# Minibinder substitutions against a nuclear transport factor 2 family protein

An arginine projects from a helix of the target, a nuclear transport factor 2 family protein from Bacillaceae, into a cluster of acidic side chains on a 77-residue minibinder. The site also includes hydrophobic strands and a glycine-rich loop bearing an aspartate. All structures and outcomes here are computed predictions, not measurements.

Target sequence: MKPEEKLEIHEVIYKAAHGYDAHNVEMLTACFAEESVMTIRVGGGDLIGPYDGLEAVLNFMKRAMKRQTDKRLHQISNIFFEEEGEEVAVALSSLTLFSTDNETCRLLSTGIYRDEVVKVNGSWKISRRHLDIELPV

Starting binder: GVEIRYDPERDVYVFTDSEGEEAVVTAATVRRYLARGRRMRARNPGDPRLVTPLTLTLSIALELSLDEARAAVRQLD

That arginine is target R63, with R67 one turn away. Every substitution is in the binder, and each mutant is built on and compared with the running best, initially the starting binder.

## Mutant 1: E63L

Binder loop residue E63 lies against target F60, R63 and A64 and forms a salt bridge with R63. With leucine there, predicted binding is far weaker, and the substitution is dropped. The mutant cannot be placed reliably on the target, so its contacts are unknown. A bulky nonpolar side chain may suit this loop poorly beside the charged helix.

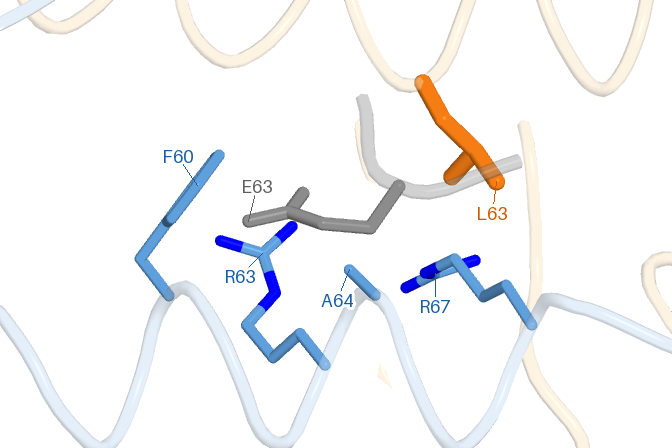
E63L beside target F60, R63, A64 and R67, with the old side chain gray, the new one orange and target residues blue. In every panel, a dashed line is a polar contact in that particular model; the discussion ignores those that don't recur across predictions.

## Mutant 2: E19D

E19, in a binder loop, only grazes target R63 and R67. Shortening it to aspartate leaves predicted binding about the same, so E19 stays. D19 forms a salt bridge with target R67, perhaps of little value because other binder acids already pair with that arginine.

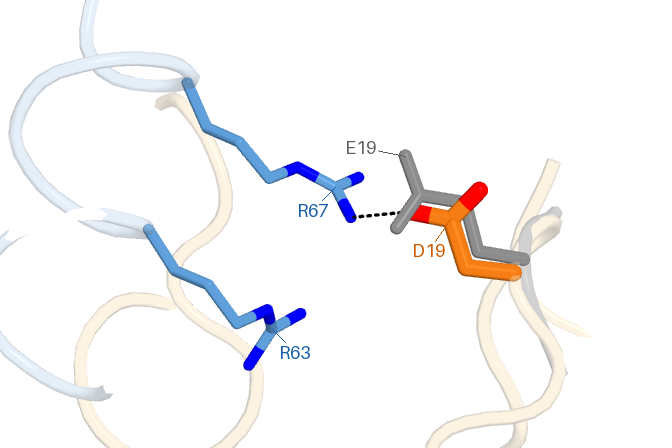
E19D with target R63 and R67.

## Mutant 3: V25I

V25, on the binder's third strand, makes marginal contact with target D46. Isoleucine is expected to help, and this mutant becomes the running best. I25 touches D46 just as lightly, so the contacts do not explain the gain.

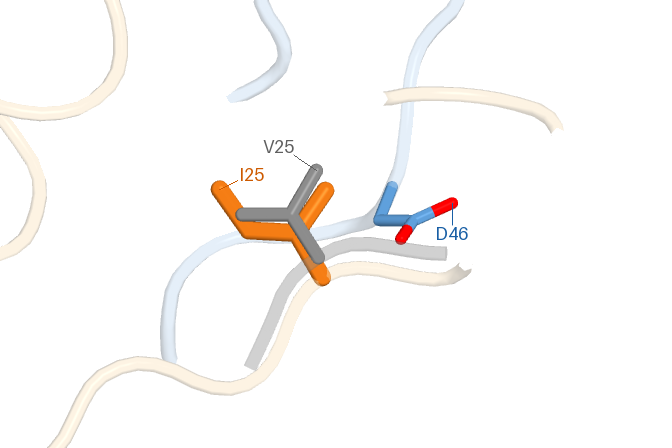
V25I beside target D46.

## Mutant 4: P53Y and E63G

P53, in binder helix 2, rests on target L135, while binder E63 meets target F60, R63 and A64. The double mutant is inferior by the score and is set aside.

Y53 reaches target V42 as well as L135, and G63 only skims R63 and R67. The binder shifts, gaining contacts with target R67 but losing the backbone hydrogen bond from its T26 to target D46 and the salt bridge from its E19 to target R63. The large ring may displace the binder, though neither substitution is isolated here.

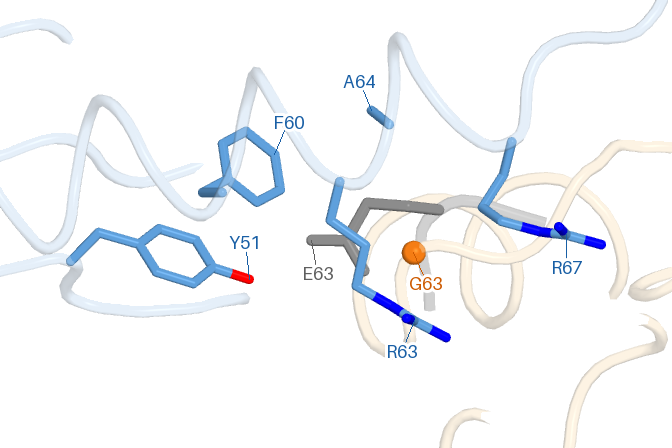
E63G with target Y51, F60, R63, A64 and R67.

## Mutant 5: D17P and S59T

D17, on binder strand 2, forms salt bridges with target R63 and R67, and S59 in helix 2 brushes target R72. Together the substitutions are expected to hurt, and neither is kept.

T59 hydrogen-bonds to target R72 and, through its backbone, to Q68, but P17 hardly reaches R67. Losing the charge, or putting proline in a strand, plausibly outweighs the new bonds.

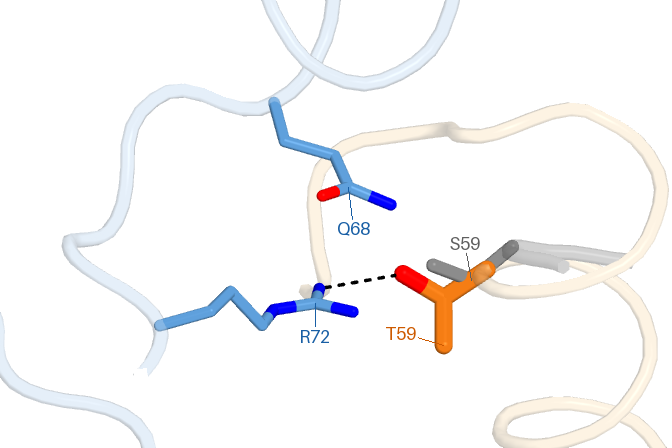
S59T with target Q68 and R72.

## Mutant 6: T57Y and I60V

Both positions lie in binder helix 2, where T57 scarcely meets target V42 and I48, and I60 sits against target I40, I48 and F60. Predicted binding is stronger, making this the running best.

Y57 packs against V42 and I48, while V60 keeps I40 and I48 but gives up F60. Binder R43 also gains a hydrogen bond to the backbone of target V137. The tyrosine probably covers hydrophobic surface that threonine left open, but the credit belongs to the pair.

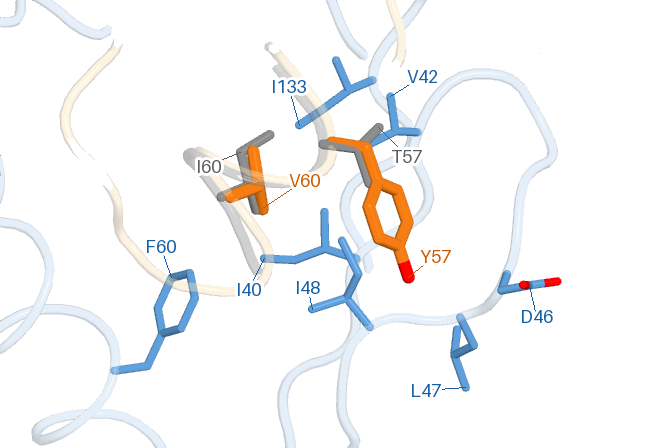
T57Y and I60V among target I40, V42, I48, F60 and I133.

## Mutant 7: R36L and L64Q

R36, in binder helix 1, leans on target L135 and hydrogen-bonds to the backbone of P136. Binder loop residue L64 lightly touches target R67 and Q68. The mutant is level by the score and is not adopted.

Both new side chains make only faint contact. Binder R43 loses its bond to target V137, while binder D47 gains a salt bridge with target R106, so losses and gains may cancel.

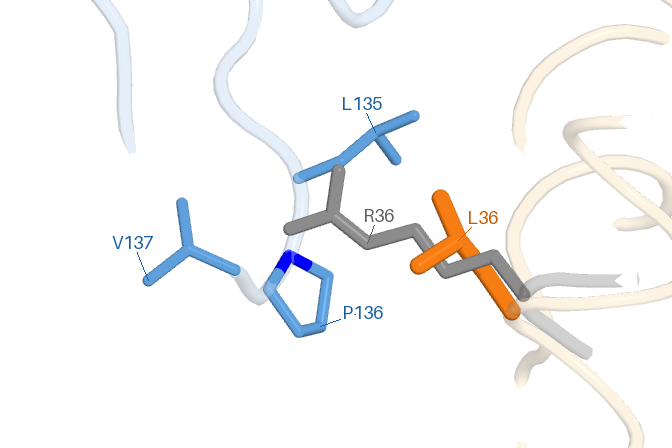
R36L near target L135, P136 and V137.

## Mutant 8: R36L and L66W

Binder R36, which contacts target L135 and P136, again becomes leucine. L66, lying on target L108 from binder helix 3, becomes tryptophan. Predicted binding is weaker, and the running best stands.

L36 just grazes L135, while W66 keeps L108, presses on target D70 and R72, and hydrogen-bonds to D70. Since R36L was tolerated in mutant 7, suspicion falls on the bulky ring among charged residues, although it is not tested alone.

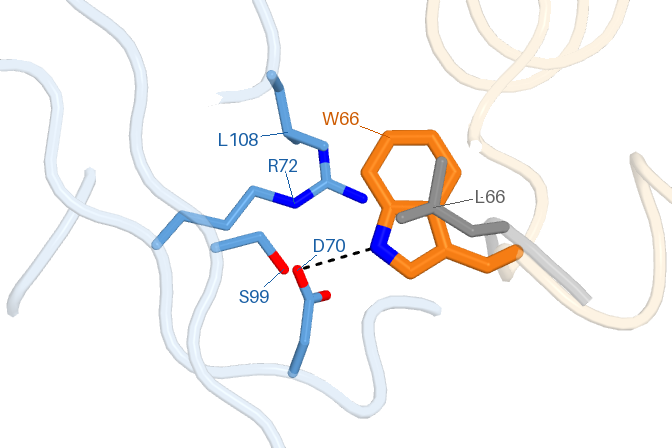
L66W with target D70, R72, S99 and L108.

## Mutant 9: D17E and S65R

Binder D17 pairs with target R63 and R67, and loop residue S65 sits at the edge of target R67 and T69. The substitutions are expected neither to help nor to hurt, and are left behind.

E17 retains the R67 salt bridge, binder E21 picks up one with target R63, and R65 rests on target T69. Keeping an acid at position 17 seems to preserve the charge pairing.

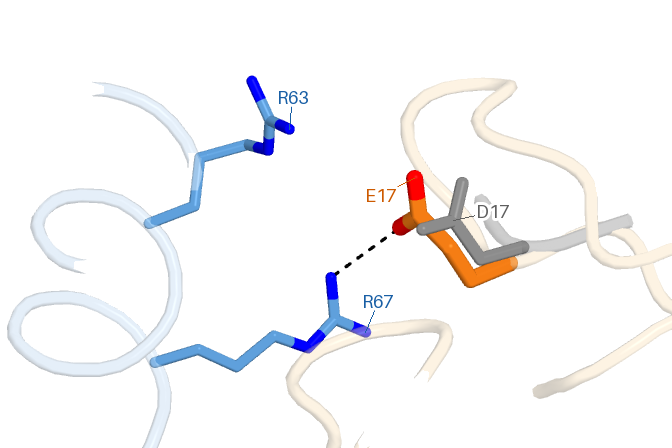
D17E with target R63 and R67.

## Mutant 10: P53G

Glycine replaces the helix 2 proline that sits against target L135. Predicted binding is essentially unchanged, and P53 is retained. G53 has only slight contact with target V42 and L135, while binder M40 gains target V137 and binder D47 pairs with target R106. The proline's packing appears dispensable, or is made up elsewhere.

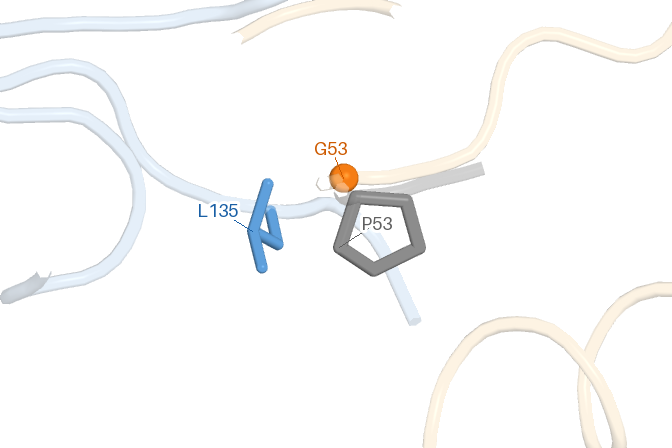
P53G beside target L135.

## Mutant 11: D17F

Binder D17, salt-bridged to target R63 and R67, becomes phenylalanine. This mutant is far inferior by the score and is discarded.

F17 lies against R67 but cannot complement its charge. Binder T26 also loses its backbone bond to target D46, and binder E21 its packing on target R63. Given the tolerance for glutamate, this single substitution suggests that position 17 needs a negative charge.

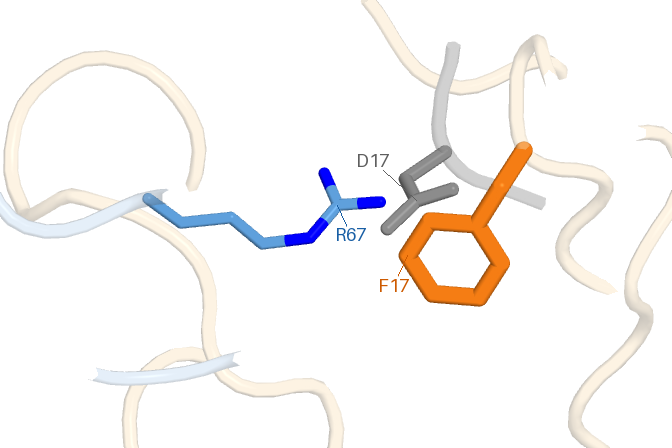
D17F near target R67, with the old binder laid onto the new pose.

## Mutant 12: E63G

Binder E63 still contacts target F60 and A64 and pairs with R63. On its own, glycine gives stronger predicted binding, and it joins the running best.

G63 makes only light contacts, but binder S59 now hydrogen-bonds to target Q68 through both backbone and side chain. Binder E21 replaces D17 as a salt-bridge partner of target R63. A small, flexible residue may let the loop settle in a way leucine could not. This also points to P53Y as the liability in mutant 4, though the background has since changed.

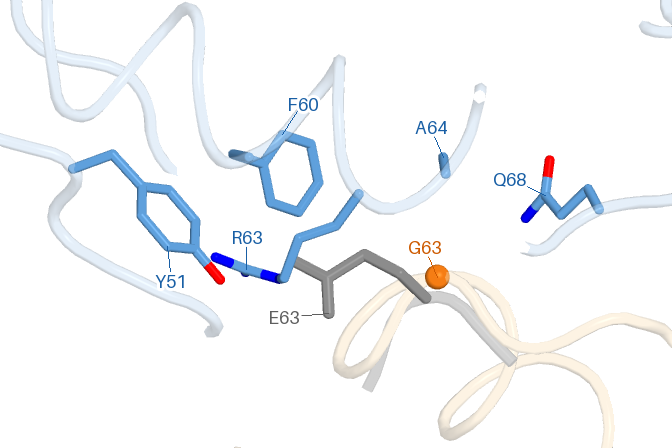
E63G with target Y51, F60, R63, A64 and Q68.

## Mutant 13: R36K and E68L

Binder R36 rests on target L135, and E68 in helix 3 forms a salt bridge with target R67. Predicted binding holds steady, so neither substitution is carried forward.

K36 keeps the L135 contact, whereas L68 has no lasting partner. The lost bridge may be offset by a new backbone hydrogen bond from binder L62 to target R67.

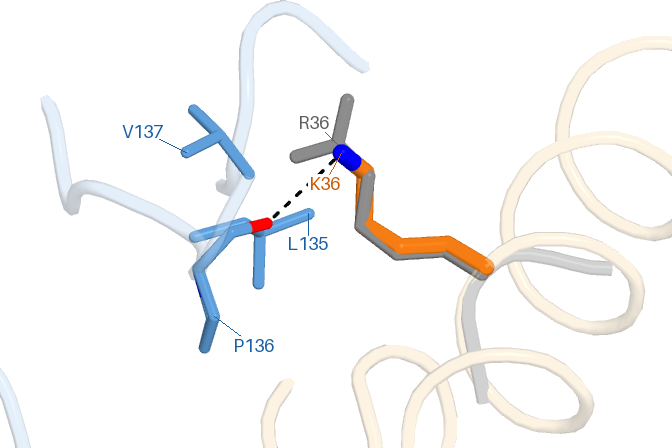
R36K near target L135, P136 and V137.

## Mutant 14: R32K

R32, in binder helix 1, skims target G43, G44 and G45. By the score, lysine is about equivalent, and the running best is unchanged. K32 makes no persistent contact with the target. A swap that conserves charge at the rim of the interface probably has little to disturb.

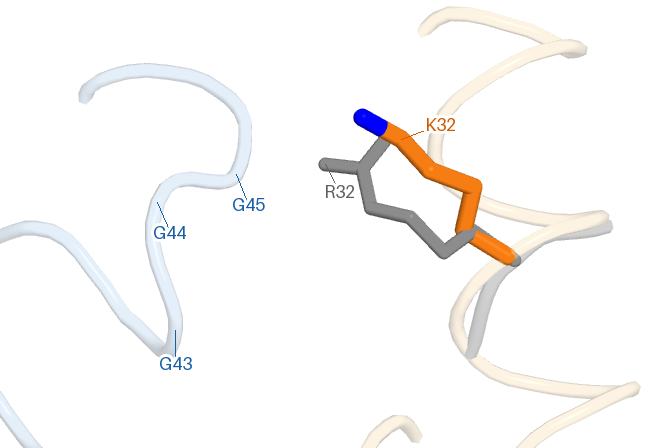
R32K beside target G43, G44 and G45.

## Mutant 15: T29R

T29, also in binder helix 1, sits against target D46 and hydrogen-bonds to it. Arginine is expected to hurt and is not kept.

R29 lies on target G45 instead of pairing with D46, and binder T26 loses its hydrogen bonds and packing with that aspartate too. Despite its complementary charge, arginine seems too long for a spot where short hydroxyl side chains fit.

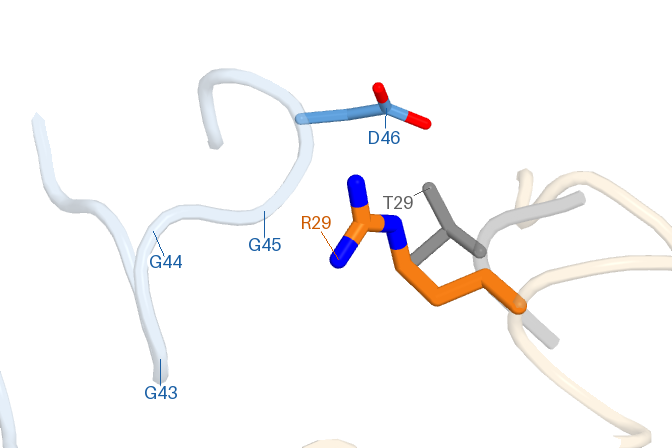
T29R with target G43, G44, G45 and D46.

## Mutant 16: V24T and I25V

On binder strand 3, V24 has no stable target contact, and I25, here returned to valine, brushes target D46. There is no clear change in predicted binding, so V24 and I25 remain.

T24 and V25 both touch D46 only faintly. Threonine might compensate for undoing mutant 3, or isoleucine may matter less in this background; the contacts do not settle it.

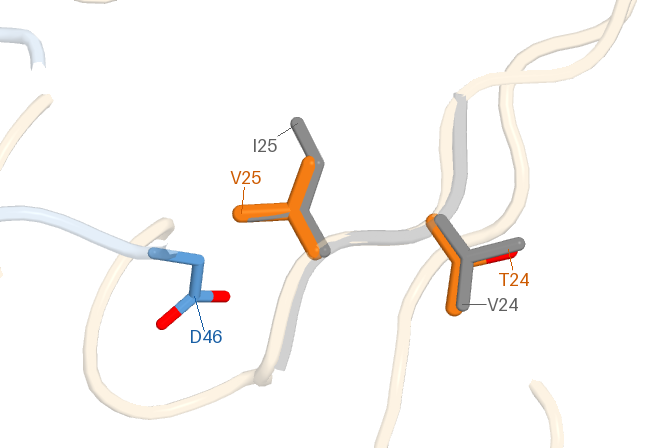
V24T and I25V beside target D46.

## Mutant 17: D17W and R36W

Binder D17 packs and pairs with target R67, while binder R36 lies on target L135. With tryptophan at both positions, predicted binding is weaker, and the mutant is dropped.

W17 covers target R63 and R67 without a salt bridge. W36 contacts target L135 and P136 and hydrogen-bonds to the P136 backbone. Loss of the acid is the likelier cause, in line with D17F, but the two effects are not separated.

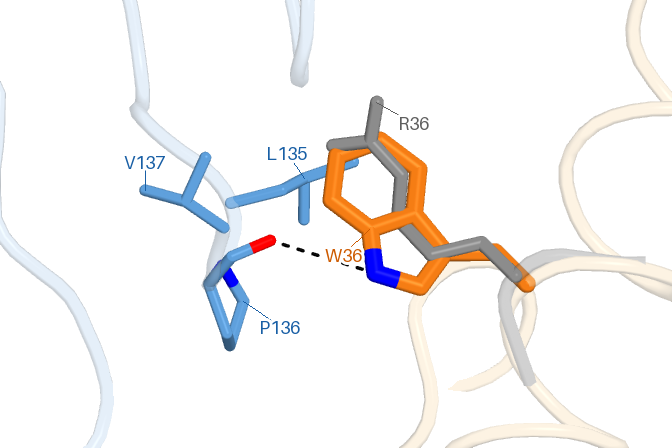
R36W near target L135, P136 and V137.

## The final design

The overall best is mutant 12, which carries V25I, T57Y, I60V and E63G. Its predicted binding is far stronger than that of the starting binder, and its interface is modelled with confidence.

Final binder: GVEIRYDPERDVYVFTDSEGEEAVITAATVRRYLARGRRMRARNPGDPRLVTPLTLYLSVALGLSLDEARAAVRQLD

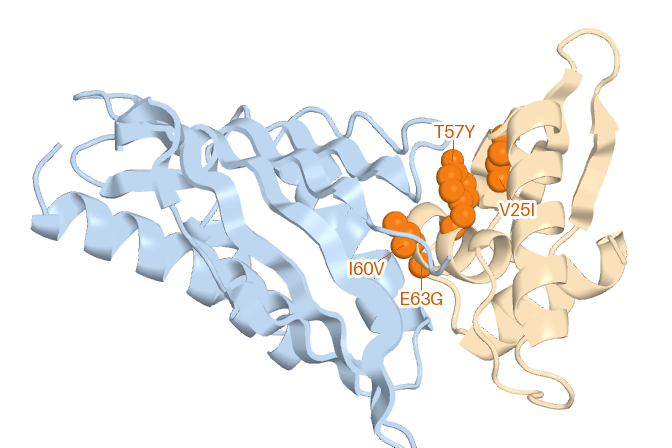
The whole final complex, with the target pale blue, the binder pale orange and side chains that differ from the start as orange spheres.

## What this target wants from a binder

The predictions favor acids facing the target's basic helix. The clearest case is binder position 17 opposite target R67, supported by binder E21 opposite target R63. At target D46 they favor short hydrogen-bonding residues, binder T26 and T29. Isoleucine at neighboring position 25 is also expected to help, for no evident reason.

Binder helix 2 supplies much of the hydrophobic contact, with the combination of Y57 and V60 favored over target I40, V42, I48 and I133. Binder V51, L56 and L66 cover target L108, and binder Y33 and P53 meet target L135. Glycine is preferred at binder position 63, where it accompanies hydrogen bonds from binder S59 to target Q68.

The predictions disfavor losing the acid at binder position 17, leucine at 63 and arginine at 29. Less certainly, they also disfavor large aromatic rings at 53 and 66, even though such rings add contacts.